Refining a minibinder against a Spirochaetota histidine kinase

The target is a histidine kinase from Spirochaetota, possibly just one domain of it: MHYTICDVVLDLVHNSIEADATLVELSLIEEDDTLIVIIKDNGKGMSKETLERVKDPFYTNGEKHKARKVGLGIPFLVQLAGQVQGTWNIESSQGIGTTVSFSLPKQHIDLPPVGDIPSCLLSAFCFSEHADIVVHRFRDGTQIYSVKRSELADAVGDLSDVQALLLAKQYLESLET

The starting binder has 66 residues: NERRRELERSREEHKEEAEVLFEDYMEFVENMDPDDEEDREYAKYLLTRLKVFVMLFIGYGALLAQ

Co-folded model of the target and the binder:
Amino acid sequence: MHYTICDVVLDLVHNSIEADATLVELSLIEEDDTLIVIIKDNGKGMSKETLERVKDPFYTNGEKHKARKVGLGIPFLVQLAGQVQGTWNIESSQGIGTTVSFSLPKQHIDLPPVGDIPSCLLSAFCFSEHADIVVHRFRDGTQIYSVKRSELADAVGDLSDVQALLLAKQYLESLET
Amino acid sequence: NERRRELERSREEHKEEAEVLFEDYMEFVENMDPDDEEDREYAKYLLTRLKVFVMLFIGYGALLAQ
Repeated sequence: MHYTICDVVLDLVHNSIEADATLVELSLIEEDDTLIVIIKDNGKGMSKETLERVKDPFYTNGEKHKARKVGLGIPFLVQLAGQVQGTWNIESSQGIGTTVSFSLPKQHIDLPPVGDIPSCLLSAFCFSEHADIVVHRFRDGTQIYSVKRSELADAVGDLSDVQALLLAKQYLESLET
Repeated sequence: NERRRELERSREEHKEEAEVLFEDYMEFVENMDPDDEEDREYAKYLLTRLKVFVMLFIGYGALLAQ
């Protein structure tokens, strides 16, 4: 299985980094029947025209940036949410930033697996060279942890180093238990 | 012992994910437009994801060798 919910999250965080964000706030909210994900950035945002095009899964105006070509992104999220009767929303203002949110029913037979959250967070931290990432993890209304890329890197060292990366992975695993 | 078995499972899991990401990376690169900046940036993103799991595979291997 190539596509997990974590893969969608990573694609969306990558979009925030590509938008020149300096801060990405990722909320992972698990409830009884629903998984809610919110990704808010302070990047360059989108014009109204661009936002309308991004929300239209059938828009193919000669652009090379087809969703199928580049993997998991906004068009895939929109299609997935429709298939599992979930919801999604994108709010964006040019010069301010973007917020992508989605809500997926946990028990739907066609829902992809969530994936390994510690690995997902670590991957996001590794490709985010210029932005800080803050992760808030909730279960049944309770925040079970919050972690910031900059503080983790200060504690374990440069994430390009295998030893620091291993320590970071083990720490993130400990937060999930 | 149980700790050694846990490390072996972790090493194997990271190897399996690296193999998946390697296939995804190669498929994307074979079909991308090398002159398109967005395609080049996405290739870098996929490569970074791959490198994370390769480094974790190596790291767990080093722990097992101790």

The site is mostly helical. It combines a polar stretch of the target (D7, D11, H14, E18), the basic pair R68 and K69, and largely nonpolar surfaces around L10, L122, C126 and F127 and around V162, L165 and L166, with K169 alongside. The binder meets it mainly with its second helix. All structures and binding effects here are computed from models of the complex, and none is measured. Each candidate is made from the best design so far, the working design, and compared with it.

We begin with M55N. In the binder's second helix, M55 rests against target S160, D161, V162 and L165. The model suggests that this replacement leaves affinity lower than before, so it is set aside. The shorter, polar asparagine reaches only V162, and in this setting nothing appears to make up for the lost packing.

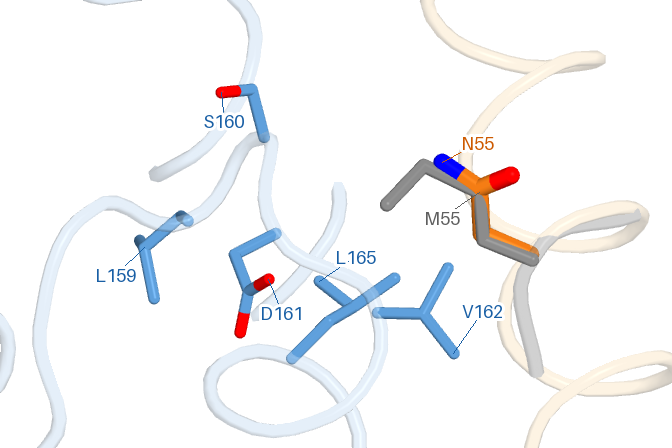
M55N near target S160, D161, V162 and L165, with the old side chain gray, the new one orange and target residues blue. The close-ups each come from a single predicted structure, whose polar contacts are dashed; the text counts only contacts that most of the models share.

Next is E23K+F53L. Binder E23, in the first helix, has no lasting contact, while F53, in the second, leans on target S119. Predicted affinity worsens sharply, and the pair is dropped. Neither new residue holds a contact, and binder E41 leaves target E18, although binder H14 and Y60 gain hydrogen bonds to target S119 and E173. These shifts do not explain so large a loss.

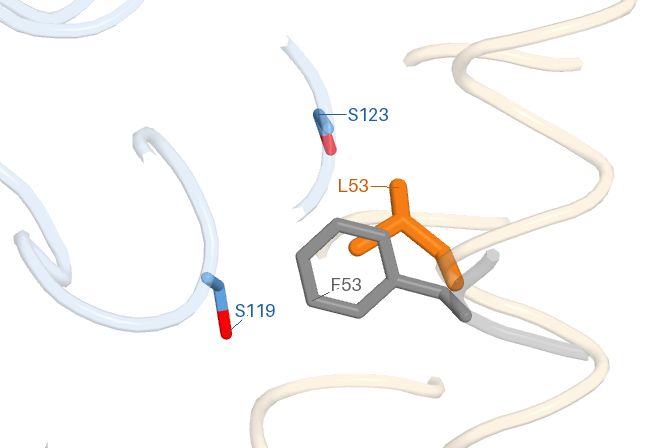
F53L beside target S119 and S123.

In E17R+T48I, binder E17 starts without a stable partner, and T48 lies on target C126 and F127. This candidate is predicted to engage the target more tightly and becomes the working design. R17 forms a salt bridge from the first helix to target D7, and I48 covers the same two residues as the threonine. Both make chemical sense: a positive charge meets an acid, and a fully nonpolar side chain meets a nonpolar patch. Their separate shares are unknown.

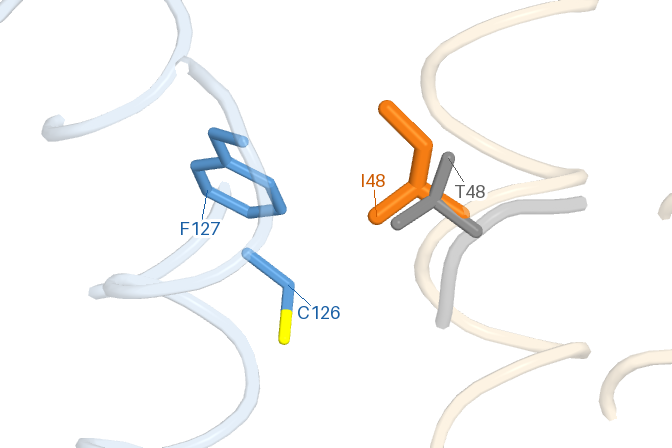
T48I beside target C126 and F127.

M55N now returns on this new background, where the methionine still touches target S160, D161, V162 and L165. The modelled interaction is strengthened, and the replacement is carried forward. N55 again packs only on V162, but binder I58 now joins it there, while binder L56 leaves target L122. A small shift of the helix may compensate for the shorter side chain. The same replacement can evidently have opposite effects in different backgrounds.

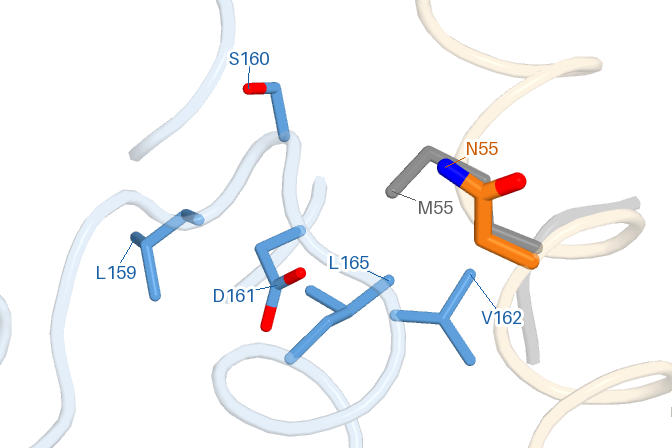
M55N beside target S160, D161, V162 and L165.

F53E puts an acid in place of the binder ring that leans on target S119. Binding is expected to stay about level, so the working design is unchanged. E53 only grazes target S119 and S123, and binder R17 switches its salt bridge from target D7 to D116. The ring seems dispensable here, perhaps because its neighbours on the target are small and polar.

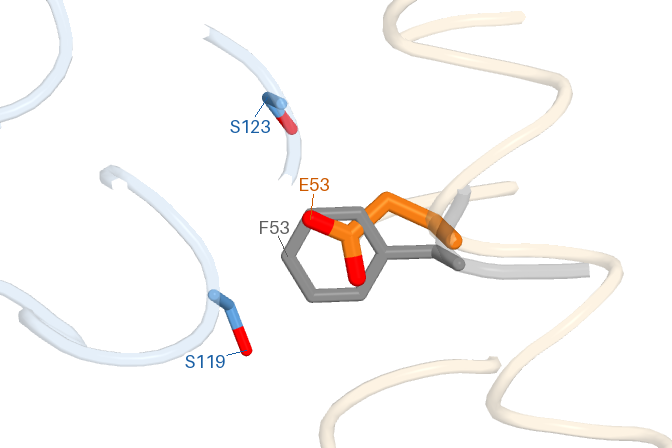
F53E beside target S119 and S123.

R17S+L63F alters the binder's bridge to target D7 and, late in the second helix, the leucine resting on target L166. The prediction is a steep decline, and neither replacement is kept. S17 has no partner, F63 hardly reaches L166, and binder L56 also slips off L166. Losing the charge pair, the leucine packing or both could be responsible.

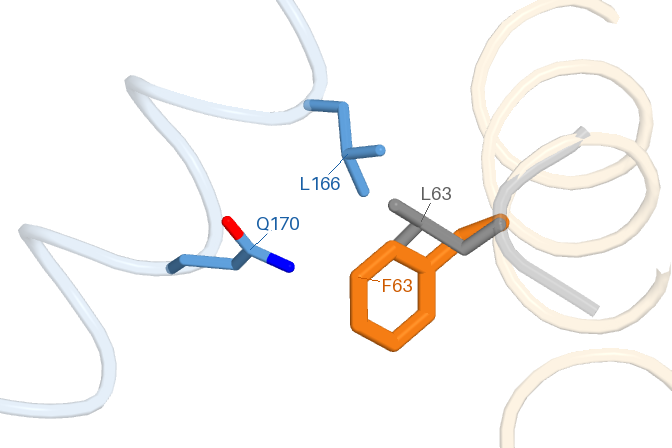
L63F beside target L166 and Q170.

E38Q+V52D changes two residues of the binder's second helix: E38, which brushes target R68, and V52, which sits on target S123 and C126. The model suggests much lower affinity, and the candidate is discarded. It cannot be placed on the target reliably, so there are no new contacts to read. Burying an aspartate near target L122 and C126 would be costly and is a plausible cause, though it is not tested alone.

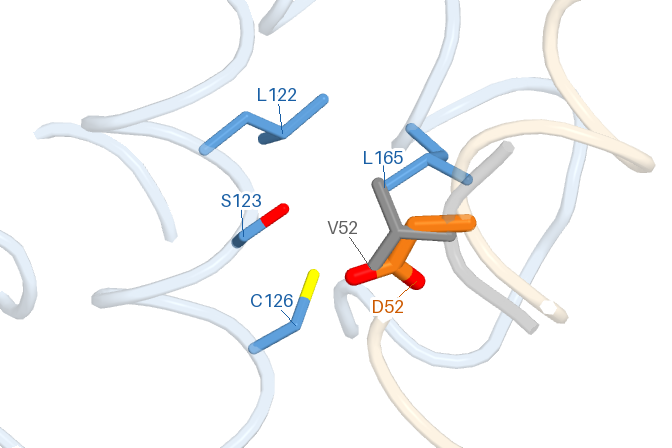
V52D among target L122, S123, C126 and L165.

R49N replaces a binder arginine that pairs with target D7 and lies along target L10 and F127. Predicted affinity worsens greatly, so the arginine stays. N49 makes a hydrogen bond to target S123 but keeps none of the old contacts, and binder V52 and I58 also lose packing. Arginine probably suits this spot because its long stem covers nonpolar surface while its charged tip reaches the acid. Asparagine has neither the length nor the charge.

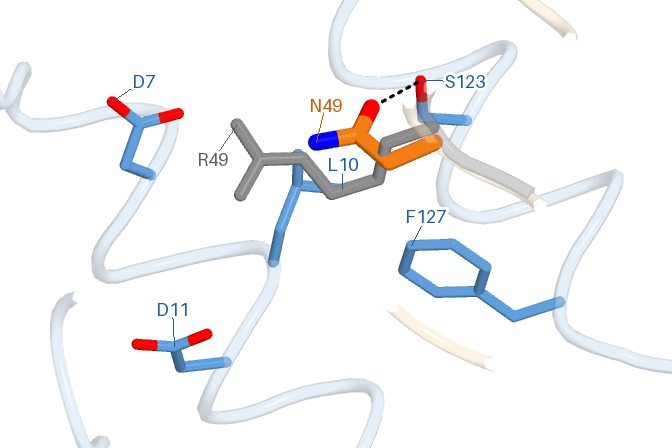
R49N among target D7, L10, D11, S123 and F127.

In E38D+L56S, binder E38 starts in light contact with target R68, and L56 is set against target L165, L166 and K169. This binder is predicted to hold the target far less tightly and is not retained. D38 has no steady partner, and S56 offers just a hydrogen bond to K169. Binder R49, V52 and N55 also lose contact with target F127, C126 and V162, respectively. A small polar residue probably leaves the target's leucines poorly covered, although E38D may contribute.

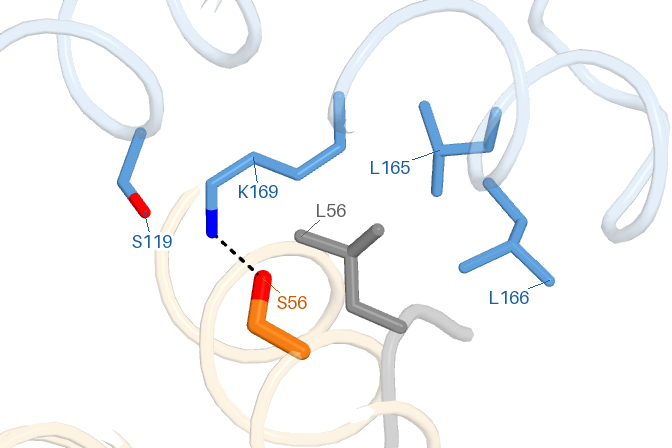
L56S beside target S119, L165, L166 and K169.

E38D+G59Y again shortens the binder acid near target R68, and adds a large ring at G59, which only skims target V162 and L166. The modelled interaction is greatly weakened, so the pair is left behind. D38 again finds no partner. Y59 packs on L166 and hydrogen-bonds to target Q170, and new salt bridges appear elsewhere, but binder R49, V52 and N55 each lose packing. The ring may push the helix out of place. E38D is common to this candidate and the previous one, however, so it cannot be ruled out.

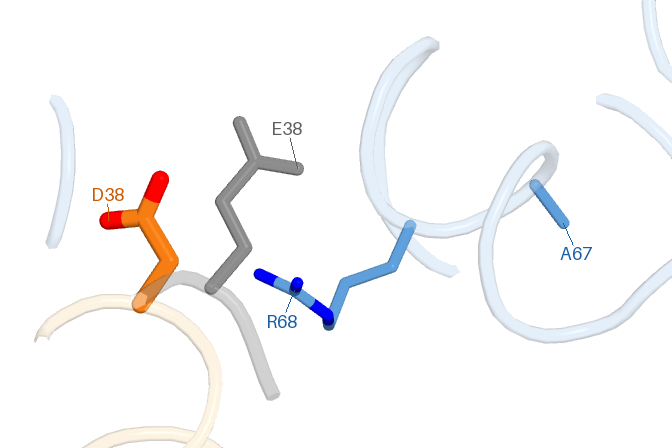
E38D beside target A67 and R68.

Y42R+Y45F changes two tyrosines in the binder's second helix. Y42 touches target L72, while Y45 nestles among target L10, D11, H14, L72 and F127 and hydrogen-bonds to both the side chain and backbone of D11. Binding is expected to fall steeply, and both tyrosines stay. R42 moves to target H14, and F45 lies on target H14, I17 and F127. Phenylalanine lacks the hydroxyl that bonds to D11, which may have fixed the ring in position, but the loss could also involve Y42R.

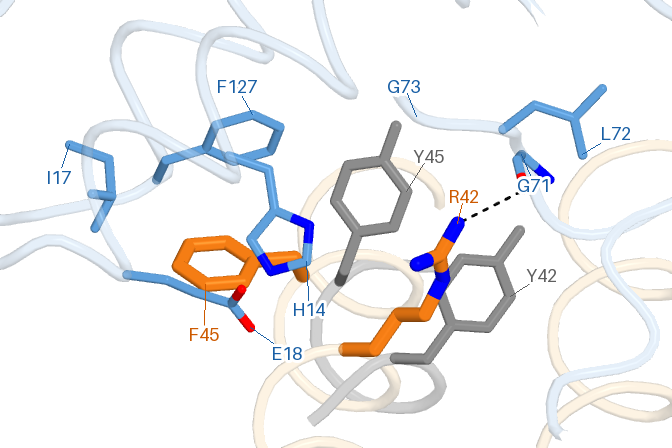
Y45F and Y42R near target H14, I17, E18, L72 and F127.

L56F enlarges the binder leucine that meets target L165, L166 and K169. The prediction shows no real departure from the working design, which stands. F56 keeps L165 and K169 and exchanges L166 for target S119 and L122. This surface seems to accept either large hydrophobic side chain.

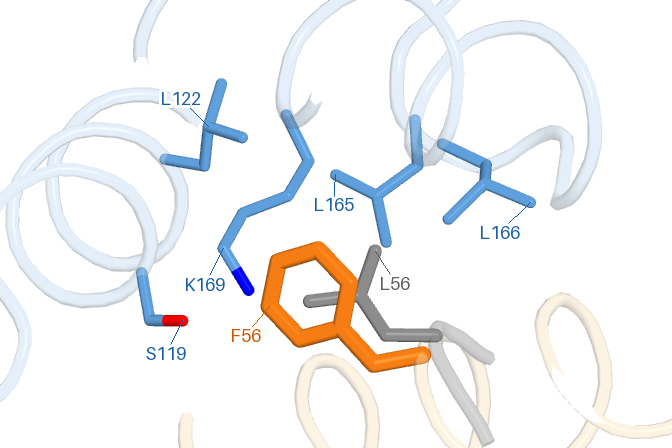
L56F among target S119, L122, L165, L166 and K169.

E41F replaces a second-helix binder acid that lies close to another acid, target E18. The model suggests lower affinity than before, so the glutamate remains. F41 packs on E18, and binder F28 gains contact with target R68. Removing a repulsion would ordinarily help, and the contacts do not explain the decline. A nonpolar ring may simply be a poor neighbour for a charged group.

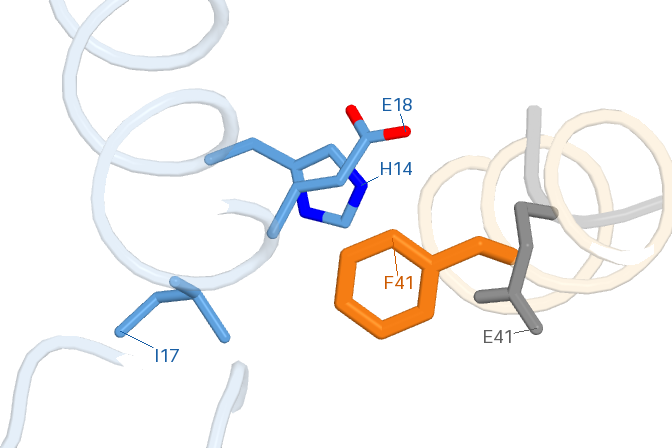
E41F beside target H14, I17 and E18.

S10L+F28V changes two residues in the binder's first helix, neither in steady contact with the target. Predicted affinity improves, and this becomes the working design. Binder L10 just brushes target K169 and E173, and V28 has no partner. Elsewhere, binder Y42 gains packing on target R68, while binder E13 comes near the like charge of target D116. The contacts offer little explanation, so the benefit may lie in how the helices settle.

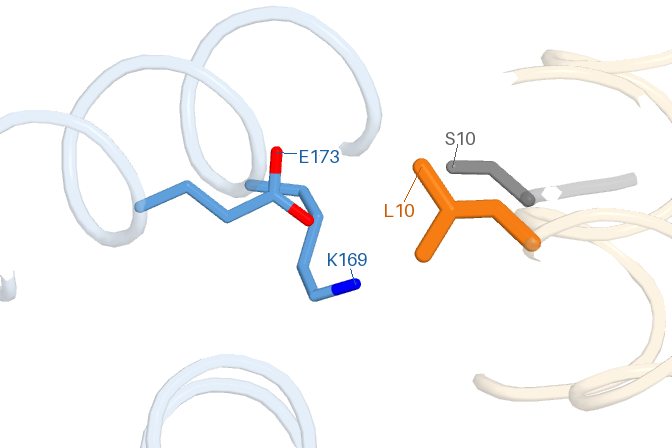
S10L beside target K169 and E173.

D39N+Y45F alters the binder's salt bridge from D39 to target R68, along with the tyrosine that bonds to target D11 and packs among its neighbours. This candidate is predicted to bind less tightly and is passed over. N39 retains a hydrogen bond to R68 without the charge pairing. F45 shifts onto target H14, I17, E18 and F127, leaving L10, D11 and L72. Both candidates with Y45F lose the D11 bonds and fare worse, which points to the hydroxyl without isolating it.

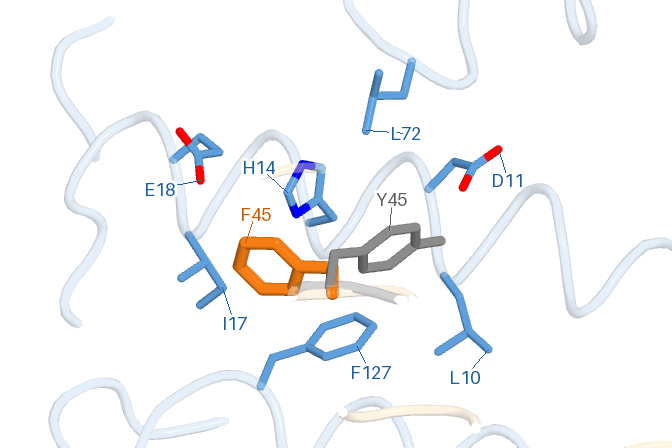
Y45F among target L10, D11, H14, I17, E18, L72 and F127.

H14S+D24M concerns the binder's first helix, where H14 hydrogen-bonds to target S119 and K169 and D24 has no lasting contact. The modelled interaction is roughly preserved, and the working design stays as it is. Neither new residue engages the target, while binder V52 and L56 pick up target L122. The histidine's bonds may be worth little, or the added packing may offset their loss.

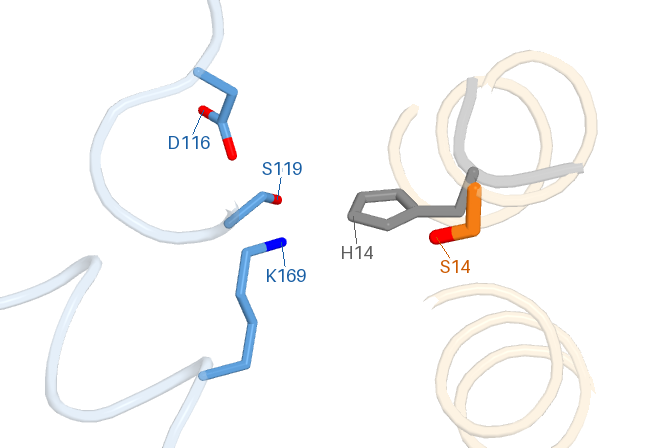
H14S near target D116, S119 and K169.

In I48Q+L56F, binder I48 starts on target C126 and F127, and L56 on target L165 and K169. Binding is expected to decrease markedly, and the pair is not adopted. Q48 keeps only F127, F56 makes the same contacts as when tried alone, and binder Y45 loses target L10. Since L56F was about neutral on the previous working design, the likelier cause is the polar glutamine on a nonpolar patch.

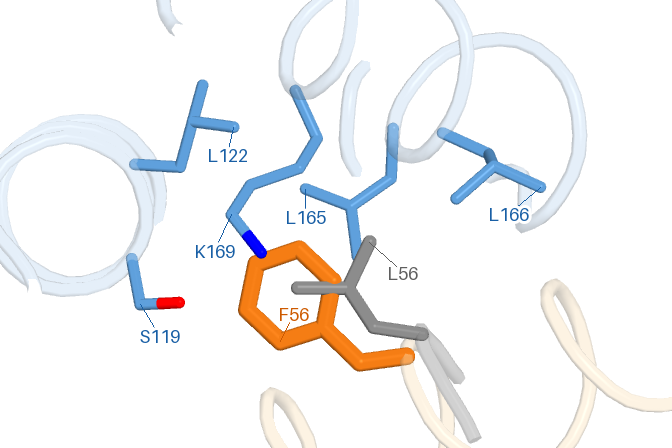
L56F beside target S119, L122, L165, L166 and K169.

The best design overall carries S10L+E17R+F28V+T48I+M55N. Its interface is modelled with confidence, and it is predicted to bind far better than the starting design: NERRRELERLREEHKERAEVLFEDYMEVVENMDPDDEEDREYAKYLLIRLKVFVNLFIGYGALLAQ

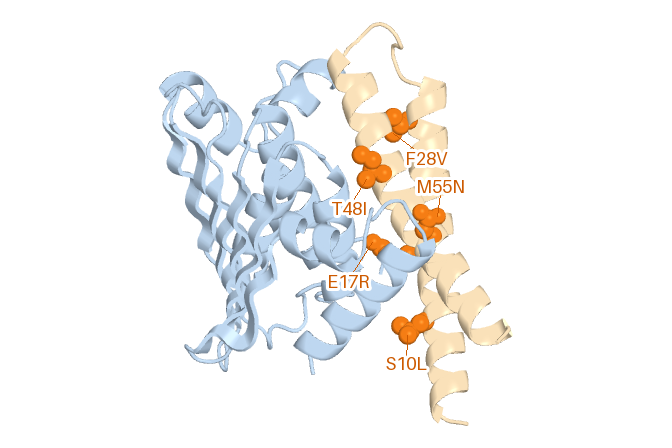
The final complex, with the target pale blue, the binder pale orange and side chains that differ from the start as orange spheres.

For this target, the predictions favor a helix with a nonpolar middle and well-placed polar anchors. The clearest anchor is binder R49, which reaches target D7 while covering L10 and F127. Results from paired replacements also favor binder Y45 with its hydroxyl on target D11, R17 as a further partner for target D7, and an acid at binder position 39 facing target R68. The packing is best served by binder I48 and V52 around target C126, leucine or phenylalanine at position 56 against target L165, and L63 on target L166. Binder positions 14 and 53 appear more forgiving, and asparagine at 55 helps only in a suitable background.

The predictions argue against a short, neutral residue at binder position 49 and an aromatic ring at 41. Less certainly, they discourage glutamine at 48, aspartate at 52, serine at 56, bulky rings at 59 or 63, and shortening E38. New hydrogen bonds or salt bridges are not in themselves signs of progress, since several candidates gain them while losing packing and predicted affinity.